# Fitting an antibody to a CHY-type domain

The target is a CHY-type domain-containing protein.

Target sequence: MKLFLFQGKKIEKKRSEKSVIVKGLDLDIHTRCRHYAAQRDIIAIKFKCCDTYFACFECHEEIADHPSLVWNKEERNTTAVLCGSCSHQLTIQEYMDSKNYCPKCHSAFNPGCQNHYHLYFGS

The site includes a loop bearing H35 and Y36, a helical patch with F57, E58, E61 and E62, and a largely helical stretch from P111 to L119.

The binder is an antibody Fv, numbered sequentially along each chain.

Starting design: VH: EVQLVQSGAEVKKPGSSVKVSCKASGGTFSKSVFSWVRQAPGQGLEWMGAIIVINGYTNYAQKFQGRVTITADESTSTAYMELSSLRSEDTAVYYCARGGTGTFALEYWGQGTLVTVSS VL: NFMLTQPHSVSESPGKTVTISCTRSSGKIRRKLLQWYQQRPGSAPTTVIYEASKRPSGVPDRFSGSIDSSSNSASLTISGLKTEDEADYYCQSIDLGSDIYIFGGGTKLTVL

Folding the sequences together gives this model.
């Protein structure tokens, strides 16, 4: 799987193979962004409103021309979380059950994101 | 209904530590995020830090980093805040607060604990 | 981190309308991240507005909130002022990247 990093103001896309586009401001190769640059800030979230991965809520609100929509509880089997370390994609439920580690590469996720779940995922 | 009851007022000497407790009743303690907020006499509200009970993650305002420790005990449904190396400017009312479900609002507040630091 | 700036004090007569502003210094002010609290003397704060414009149960509808994107500010509006509205009012937001909760400096409302 290849990640295509879109820096804020323009779209980057790929051509010939399956790819995942992650949008954000000041993105690094592990999908850290201007707003979340710590070692464990390596997840990207797919937003329901546009079916697009962003590095964080603030990146979506700054780049998108529409308000965010929250995945509801019945949609938790949707693939909507990406590990920026290994590009493995998780369902919302798999992410919530991960105990803040990637199930494929074992990289650590930021446990503080649990206080932010309601920005992305419904209760 | 959620209630937060804090420990009583304390008088401390400079250089010592204080540990304030916040006993929660109602709601689900393990699913809670607890914040500590202080207010010096005649001053505004100042956020100190928070704990996510279920995973133990703590985050502190930079001003208090290295001096504050926030903990939670699920068996007693009690959150704690410990502030070390006390100075006279740490004299304040210390509040615990619990966030509401699905929002960043601090919906439930304890009654406050006055900590006085004097020589 | 950003700052939230409020006027130090405002005053108005009973029955009138007052507006308290809250201006964010950097980054965009976000509806989902913005709350208002009332604190009467000797009491803990209580929430009067959350998510910029929503009222908790029990808060009268004469309390309302709004966002002005062009000035990067929020406003708390209290109409039909009563003497019991005399209190300190704080706006609050969160810096999501650092998980820091940020309060405005507070506004003392006097009802003359």
């Amino acid at each position: 799987m290849k990640l295509f990093l879109f820096q804020g103001k323009k779209i980057e896309k790929k051509r010939s193979e399956k790819s995942v586009i992650v949008k954000g401001l000041d993105l690094d190769i592990h999908t850290r962004c201007r707003h979340y640059a710590a070692q464990r800030d390596i997840i990207a979230i797919k937003f329901k409103c546009c079916d697009t991965y962003f590095a964080c809520f603030e990146c979506h609100e700054e780049i998108a021309d529409h308000p965010s929509l929250v995945w509801n509880k019945e949609e938790r089997n949707t693939t909507a979380v990406l590990c920026g370390s290994c590009s493995h994609q998780l369902t919302i439920q798999e992410y919530m059950d991960s105990k803040n580690y990637c199930p494929k590469c074992h990289s650590a996720f930021n446990p503080g994101c649990q206080n932010h779940y309601h920005l992305y995922f419904g209760s | 209904e959620v209630q937060l009851v804090q420990s009583g007022a304390e008088v401390k000497k400079p250089g010592s530590s204080v540990k304030v407790s916040c006993k929660a009743s109602g709601g689900t303690f393990s699913k809670s995020v607890f914040s500590w907020v202080r207010q010096a006499p005649g001053q505004g509200l100042e956020w100190m830090g928070a704990i996510i009970v279920i995973n133990g993650y703590t985050n502190y305002a930079q001003k208090f980093q290295g001096r504050v420790t926030i903990t939670a005990d699920e068996s007693t449904s009690t959150a704690y805040m410990e502030l070390s190396s006390l100075r006279s400017e740490d004299t304040a009312v210390y509040y615990c607060a619990r966030g509401g479900t699905g929002t960043f609002a601090l919906e439930y507040w304890g009654q406050g604990t006055l900590v006085t630091v004097s020589s | 981190n950003f700052m939230l700036t409020q006027p130090h004090s405002v005053s108005e007569s009973p029955g009138k309308t007052v507006t308290i502003s809250c201006t964010r210094s950097s980054g965009k002010i976000r509806r989902k991240l913005l709350q208002w609290y009332q604190q009467r003397p000797g009491s803990a704060p209580t929430t009067v507005i959350y998510e910029a414009s929503k009222r908790p149960s029990g808060v009268p509808d004469r309390f309302s909130g709004s966002i002005d994107s062009s000035s990067n500010s929020a406003s708390l509006t209290i109409s039909g002022l009563k003497t019991e509205d005399e209190a300190d009012y704080y706006c609050q937001s969160i810096d999501l990247g650092s998980d820091i909760y940020i309060f405005g400096g507070g506004t003392k409302l006097t009802v003359l």

All structures are computed, and each mutation's effect is inferred from those predictions rather than measured. Every step modifies the best design so far, called the template, and is compared with it.

## Step 1

Is the antibody a worse binder after heavy-chain Y57->R and light-chain G97->E/D99->P?

Result: Yes, it is predicted to bind far worse. In the template, heavy-chain Y57 rests against target P111 and G112, and light-chain D99 hydrogen-bonds to target H116, a side-chain bond proline cannot make. The variant has no reliable placement, so the cause is uncertain.

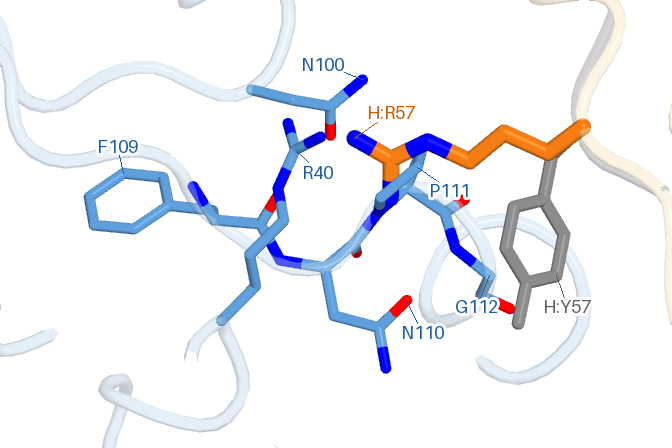
Heavy-chain Y57->R overlaid on the template's pose near target P111 and G112, with the old side chain gray, the new one orange and target residues blue. Throughout, dashed lines are the polar contacts of just the one model drawn; the text goes by what most predictions agree on, which may be fewer bonds.

## Step 2

How does predicted affinity change with heavy-chain V33->I/T103->H and light-chain L96->F?

Result: It rises, and this becomes the template. Light-chain F96 keeps leucine's packing partners and adds target C56 and E58. Target Y36 now hydrogen-bonds to light-chain G97 and D99 instead of the backbone at 96, while light-chain Y101 loses its bond to target N115. The mutated heavy-chain positions keep their contacts, making the larger ring a plausible but unproven contributor.

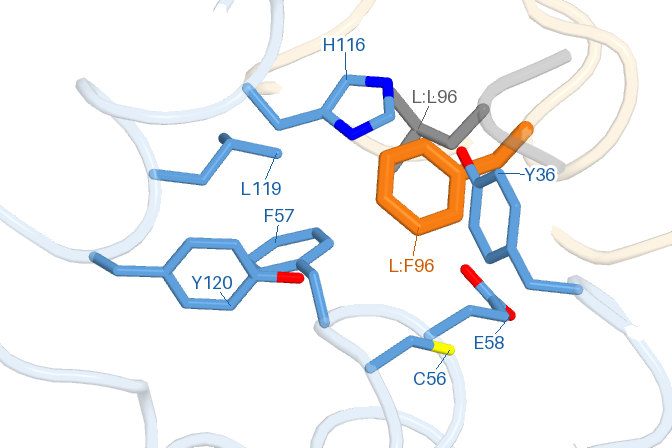
Light-chain L96->F among target Y36, C56, F57 and E58.

## Step 3

Do heavy-chain G102->L and light-chain F96->L/G97->E make the antibody stick better?

Result: No, predicted binding is much worse, with no dependable pose. Leucine at light-chain 96 was tolerated at the start, so suspicion falls on the lost glycines. Heavy-chain G102 grazes target H118, and light-chain G97 bonds through its backbone to target Y36; side chains may crowd either loop.

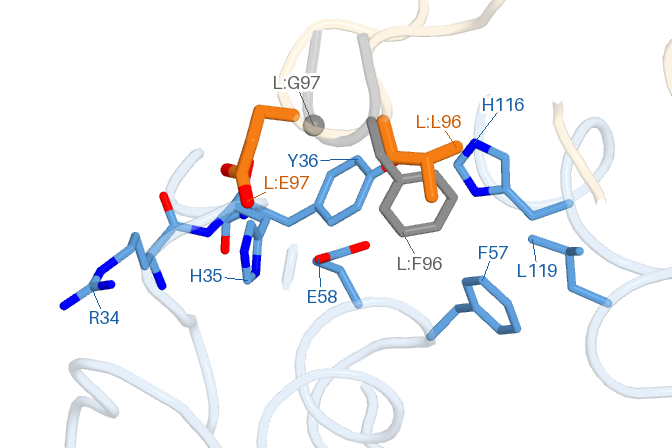
Light-chain F96->L/G97->E overlaid on the template's pose near target H35 and Y36.

## Step 4

Does the variant with heavy-chain T101->D/H103->R and light-chain R30->L gain or lose affinity?

Result: It loses a great deal of predicted affinity and cannot be placed reliably. Leucine cannot reproduce the salt bridge from light-chain R30 to target E58. That is a likely cost, although the new heavy-chain charges at the interface's edge may also matter.

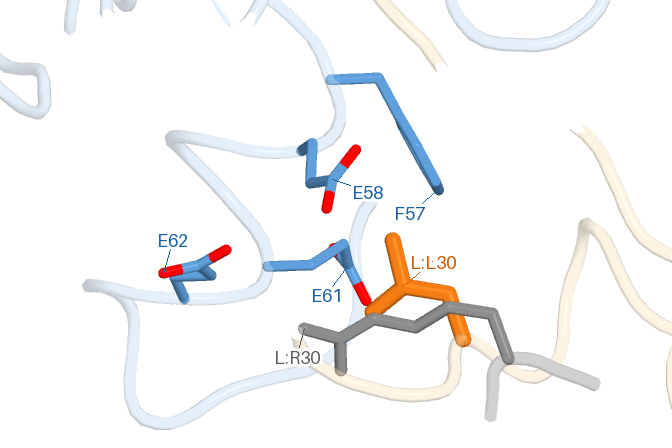
Light-chain R30->L beside target E58, E61 and E62.

## Step 5

Do heavy-chain H103->N and light-chain F96->G strengthen binding?

Result: No, modelled binding gets far weaker, and the pose is uncertain. Glycine removes the ring lying against target Y36, F57, L119 and their neighbours. This probably matters more than replacing heavy-chain H103, which only brushes target H118.

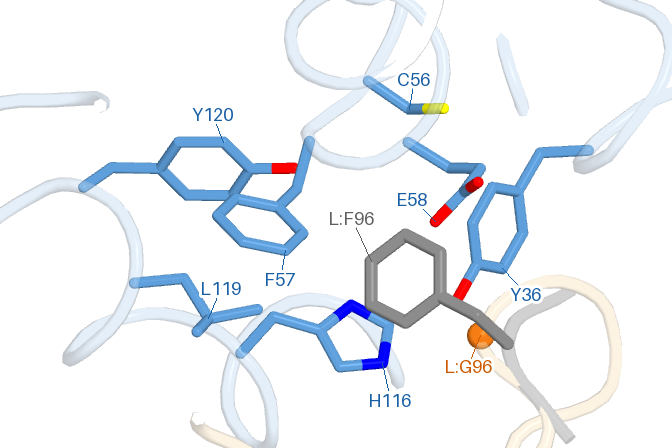
Light-chain F96->G overlaid on the template's pose near target Y36, F57 and L119.

## Step 6

Is the antibody a worse binder after heavy-chain I52->L/Y57->L and light-chain R30->S?

Result: Yes, it is expected to bind far worse. Heavy-chain I52 and Y57 together cover target P111, G112, Q114 and N115, and leucines may fit that surface poorly. Serine also removes the charge paired with target E58. No trustworthy pose emerges, and these effects cannot be separated.

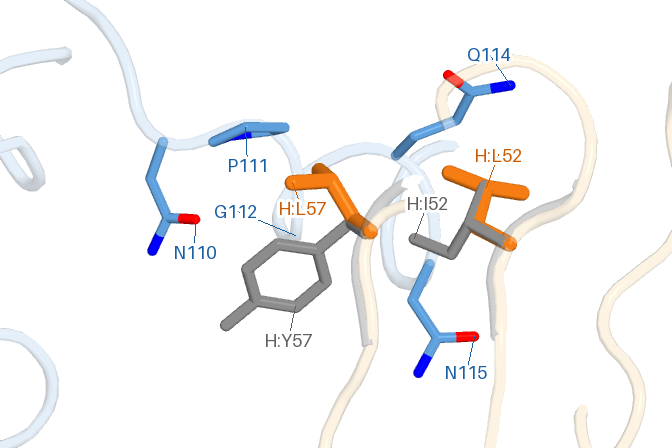
Heavy-chain I52->L/Y57->L overlaid on the template's pose near target P111, G112, Q114 and N115.

## Step 7

What happens to predicted affinity with heavy-chain N55->W/G99->K?

Result: It rises, and both mutations are kept. Heavy-chain N55 hydrogen-bonds to target Q114 and the P111 backbone. Tryptophan retains a bond to Q114 and trades the other for packing against target K99, N100 and P111, a broader contact that may explain the gain. The new heavy-chain lysine lightly touches target N115 and H118, and heavy-chain Y57 gains a hydrogen bond to target N110.

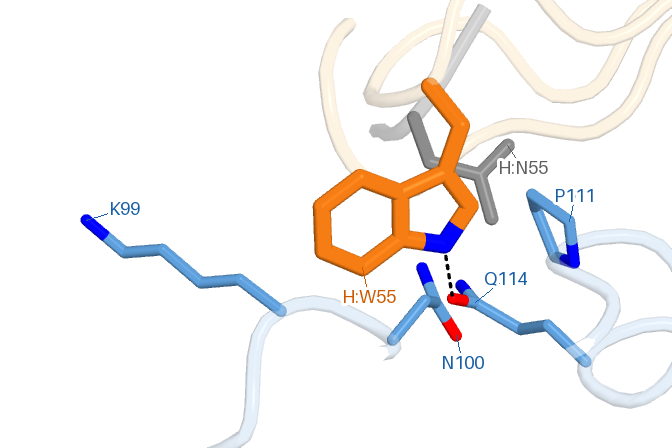
Heavy-chain N55->W beside target K99, N100, P111 and Q114.

## Step 8

Do heavy-chain Y57->V and light-chain G97->L help the antibody stick?

Result: No, predicted binding becomes much worse, without a convincing pose. Valine has neither tyrosine's ring to lay against target P111 nor its hydroxyl for hydrogen bonding. Leucine may also disturb the light-chain backbone bond to target Y36.

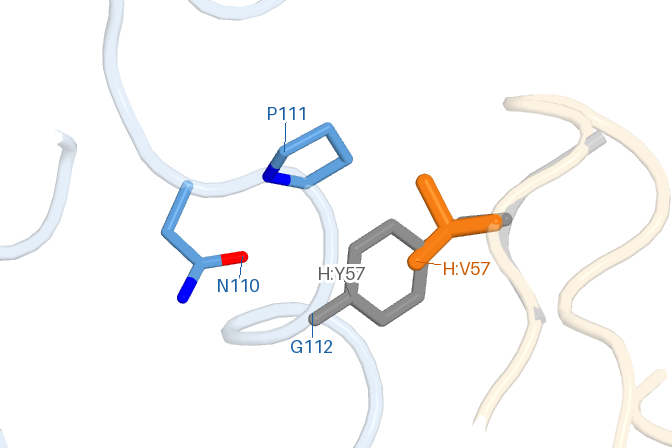
Heavy-chain Y57->V overlaid on the template's pose near target N110, P111 and G112.

## Step 9

Is affinity gained or lost with heavy-chain Y57->I and light-chain G97->F?

Result: Predicted affinity drops steeply, and placement is again unreliable. The same contacts are at stake as in step 8. Hydrophobic bulk may be no substitute for tyrosine, but losing the glycine could equally explain both outcomes.

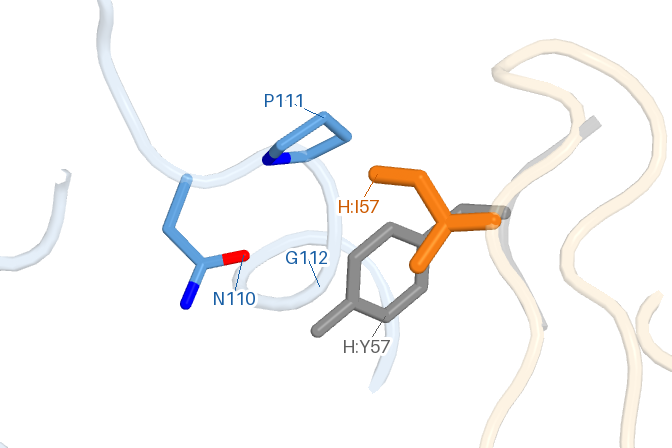
Heavy-chain Y57->I overlaid on the template's pose near target N110, P111 and G112.

## Step 10

Does heavy-chain G100->S/T101->E strengthen binding?

Result: Yes, modelled binding strengthens, and the pair joins the template. Neither original residue contacts the target consistently; afterwards, only the glutamate grazes target H118. Light-chain K32 gains packing against target F57, while heavy-chain I33 loses it against target N115. These contacts do not clearly explain the gain.

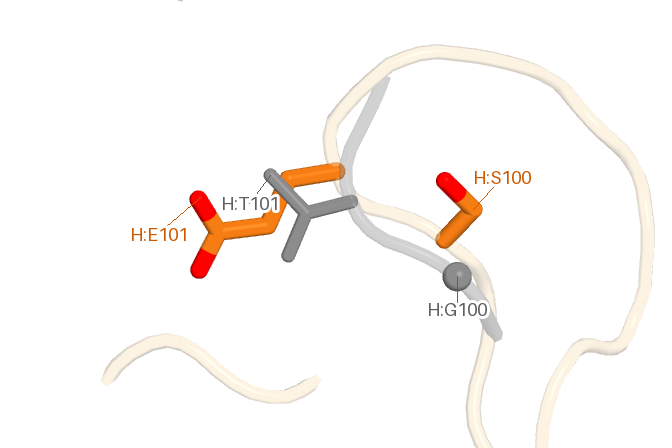
Heavy-chain G100->S/T101->E, with no target residue close enough to draw.

## Step 11

Is the antibody a worse binder after light-chain L34->V/S98->G?

Result: No, it is predicted to bind better and becomes the template. Neither position had a steady contact, and the new glycine only skims target Y36. Elsewhere in the light chain, G97 gains a backbone-to-backbone hydrogen bond with target H35, and D99 settles against target N115. Light-chain F96 loses packing with target C56 and H116, and light-chain R30 loses a salt bridge to target E62. The extra glycine may let the loop rearrange favorably, though the valine could contribute.

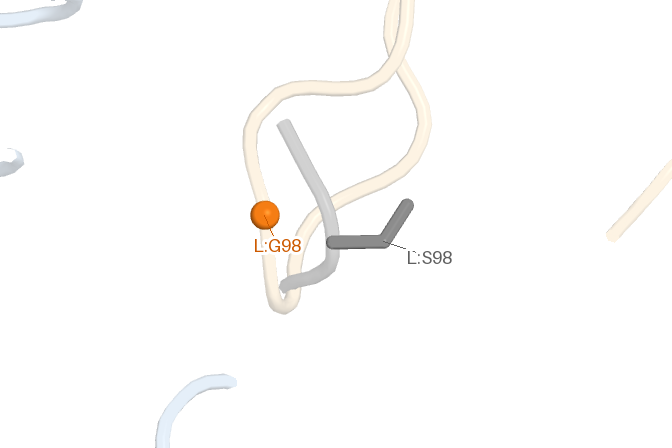
Light-chain S98->G, with no target residue near enough to show.

## Step 12

How does predicted affinity respond to heavy-chain G102->N/F104->L?

Result: It falls, so the template stands. Heavy-chain F104 spans target H116, H118 and L119, whereas leucine reaches only H118. Light-chain D99 also loses packing against target H116. New hydrogen bonds, from heavy-chain N102 to target S123 and light-chain K32 to the target S68 backbone, apparently do not compensate.

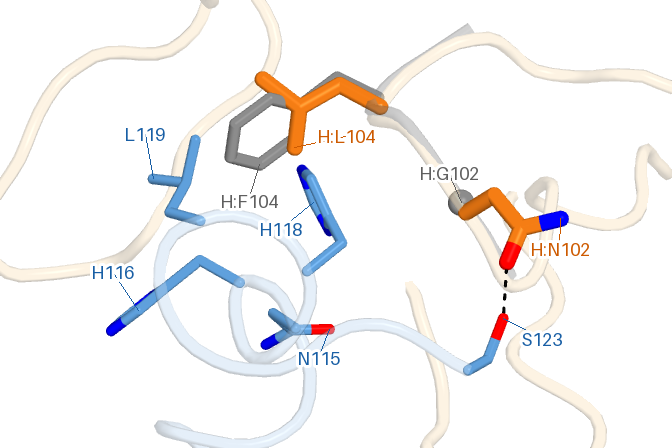
Heavy-chain G102->N/F104->L near target H116, H118, L119 and S123.

## Step 13

Does light-chain F96->N/G97->F make the antibody stick better?

Result: No, computed binding is far worse. Asparagine hydrogen-bonds to target Y36 and E58 but gives up the ring's packing against H35 and Y36. The new phenylalanine lies against target R34 and H35 without glycine's backbone bond, and light-chain D99 loses packing against target Y36. The loop's earlier fit seems worth more than these new contacts.

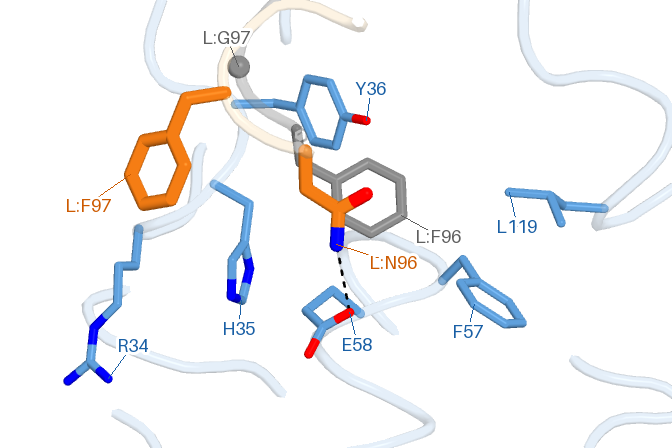
Light-chain F96->N/G97->F beside target R34, H35, Y36 and E58.

## Step 14

Does the heavy-chain E101->N/F104->Y variant gain or lose affinity?

Result: It loses predicted affinity and is set aside. Tyrosine keeps phenylalanine's packing and adds a hydrogen bond to target H116, while asparagine only brushes target H118 and S123. Light-chain F96 regains target H116, and light-chain D99 loses target N115. The contacts leave the decline unexplained; burying a hydroxyl or removing the charge might be costly.

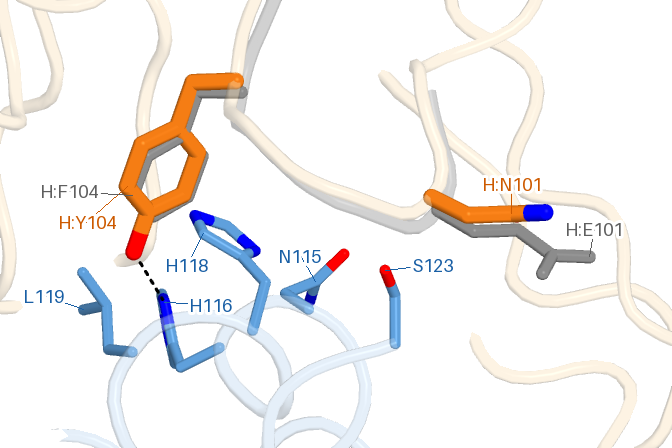
Heavy-chain E101->N/F104->Y near target H116, H118 and S123.

## What the target wants

The best design comes from step 11 and is predicted to bind far better than the start, with a confidently modelled interface. It carries heavy-chain V33->I/N55->W/G99->K/G100->S/T101->E/T103->H and light-chain L34->V/L96->F/S98->G.

Final design: VH: EVQLVQSGAEVKKPGSSVKVSCKASGGTFSKSIFSWVRQAPGQGLEWMGAIIVIWGYTNYAQKFQGRVTITADESTSTAYMELSSLRSEDTAVYYCARKSEGHFALEYWGQGTLVTVSS VL: NFMLTQPHSVSESPGKTVTISCTRSSGKIRRKLVQWYQQRPGSAPTTVIYEASKRPSGVPDRFSGSIDSSSNSASLTISGLKTEDEADYYCQSIDFGGDIYIFGGGTKLTVL

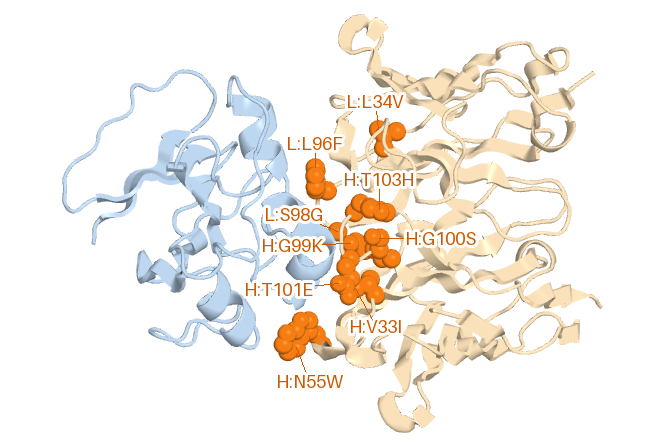
The whole final complex, with the target pale blue, the binder pale orange and mutated side chains as orange spheres.

Because mutations always came in groups, single-position preferences are inferences. On the heavy chain, the predictions favor aromatics that can also hydrogen-bond, W55 and Y57, around target P111, with hydrophobic I52 alongside. They favor phenylalanine at 104 across target H116, H118 and L119, and heavy-chain K99 hydrogen-bonds to H118 in the final model.

On the light chain, they favor positive R30 opposite target E58, aromatic F96 against target H35 and Y36, glycines at 97 and 98, and D99 bonding to target Y36 and H116. Light-chain K32 and L33 add packing against target L119.

The predictions argue against removing the rings at heavy-chain 57 and 104 or light-chain 96, neutralizing light-chain R30, and adding bulk at light-chain 97. New hydrogen bonds do not appear to repay the loss of aromatic packing here.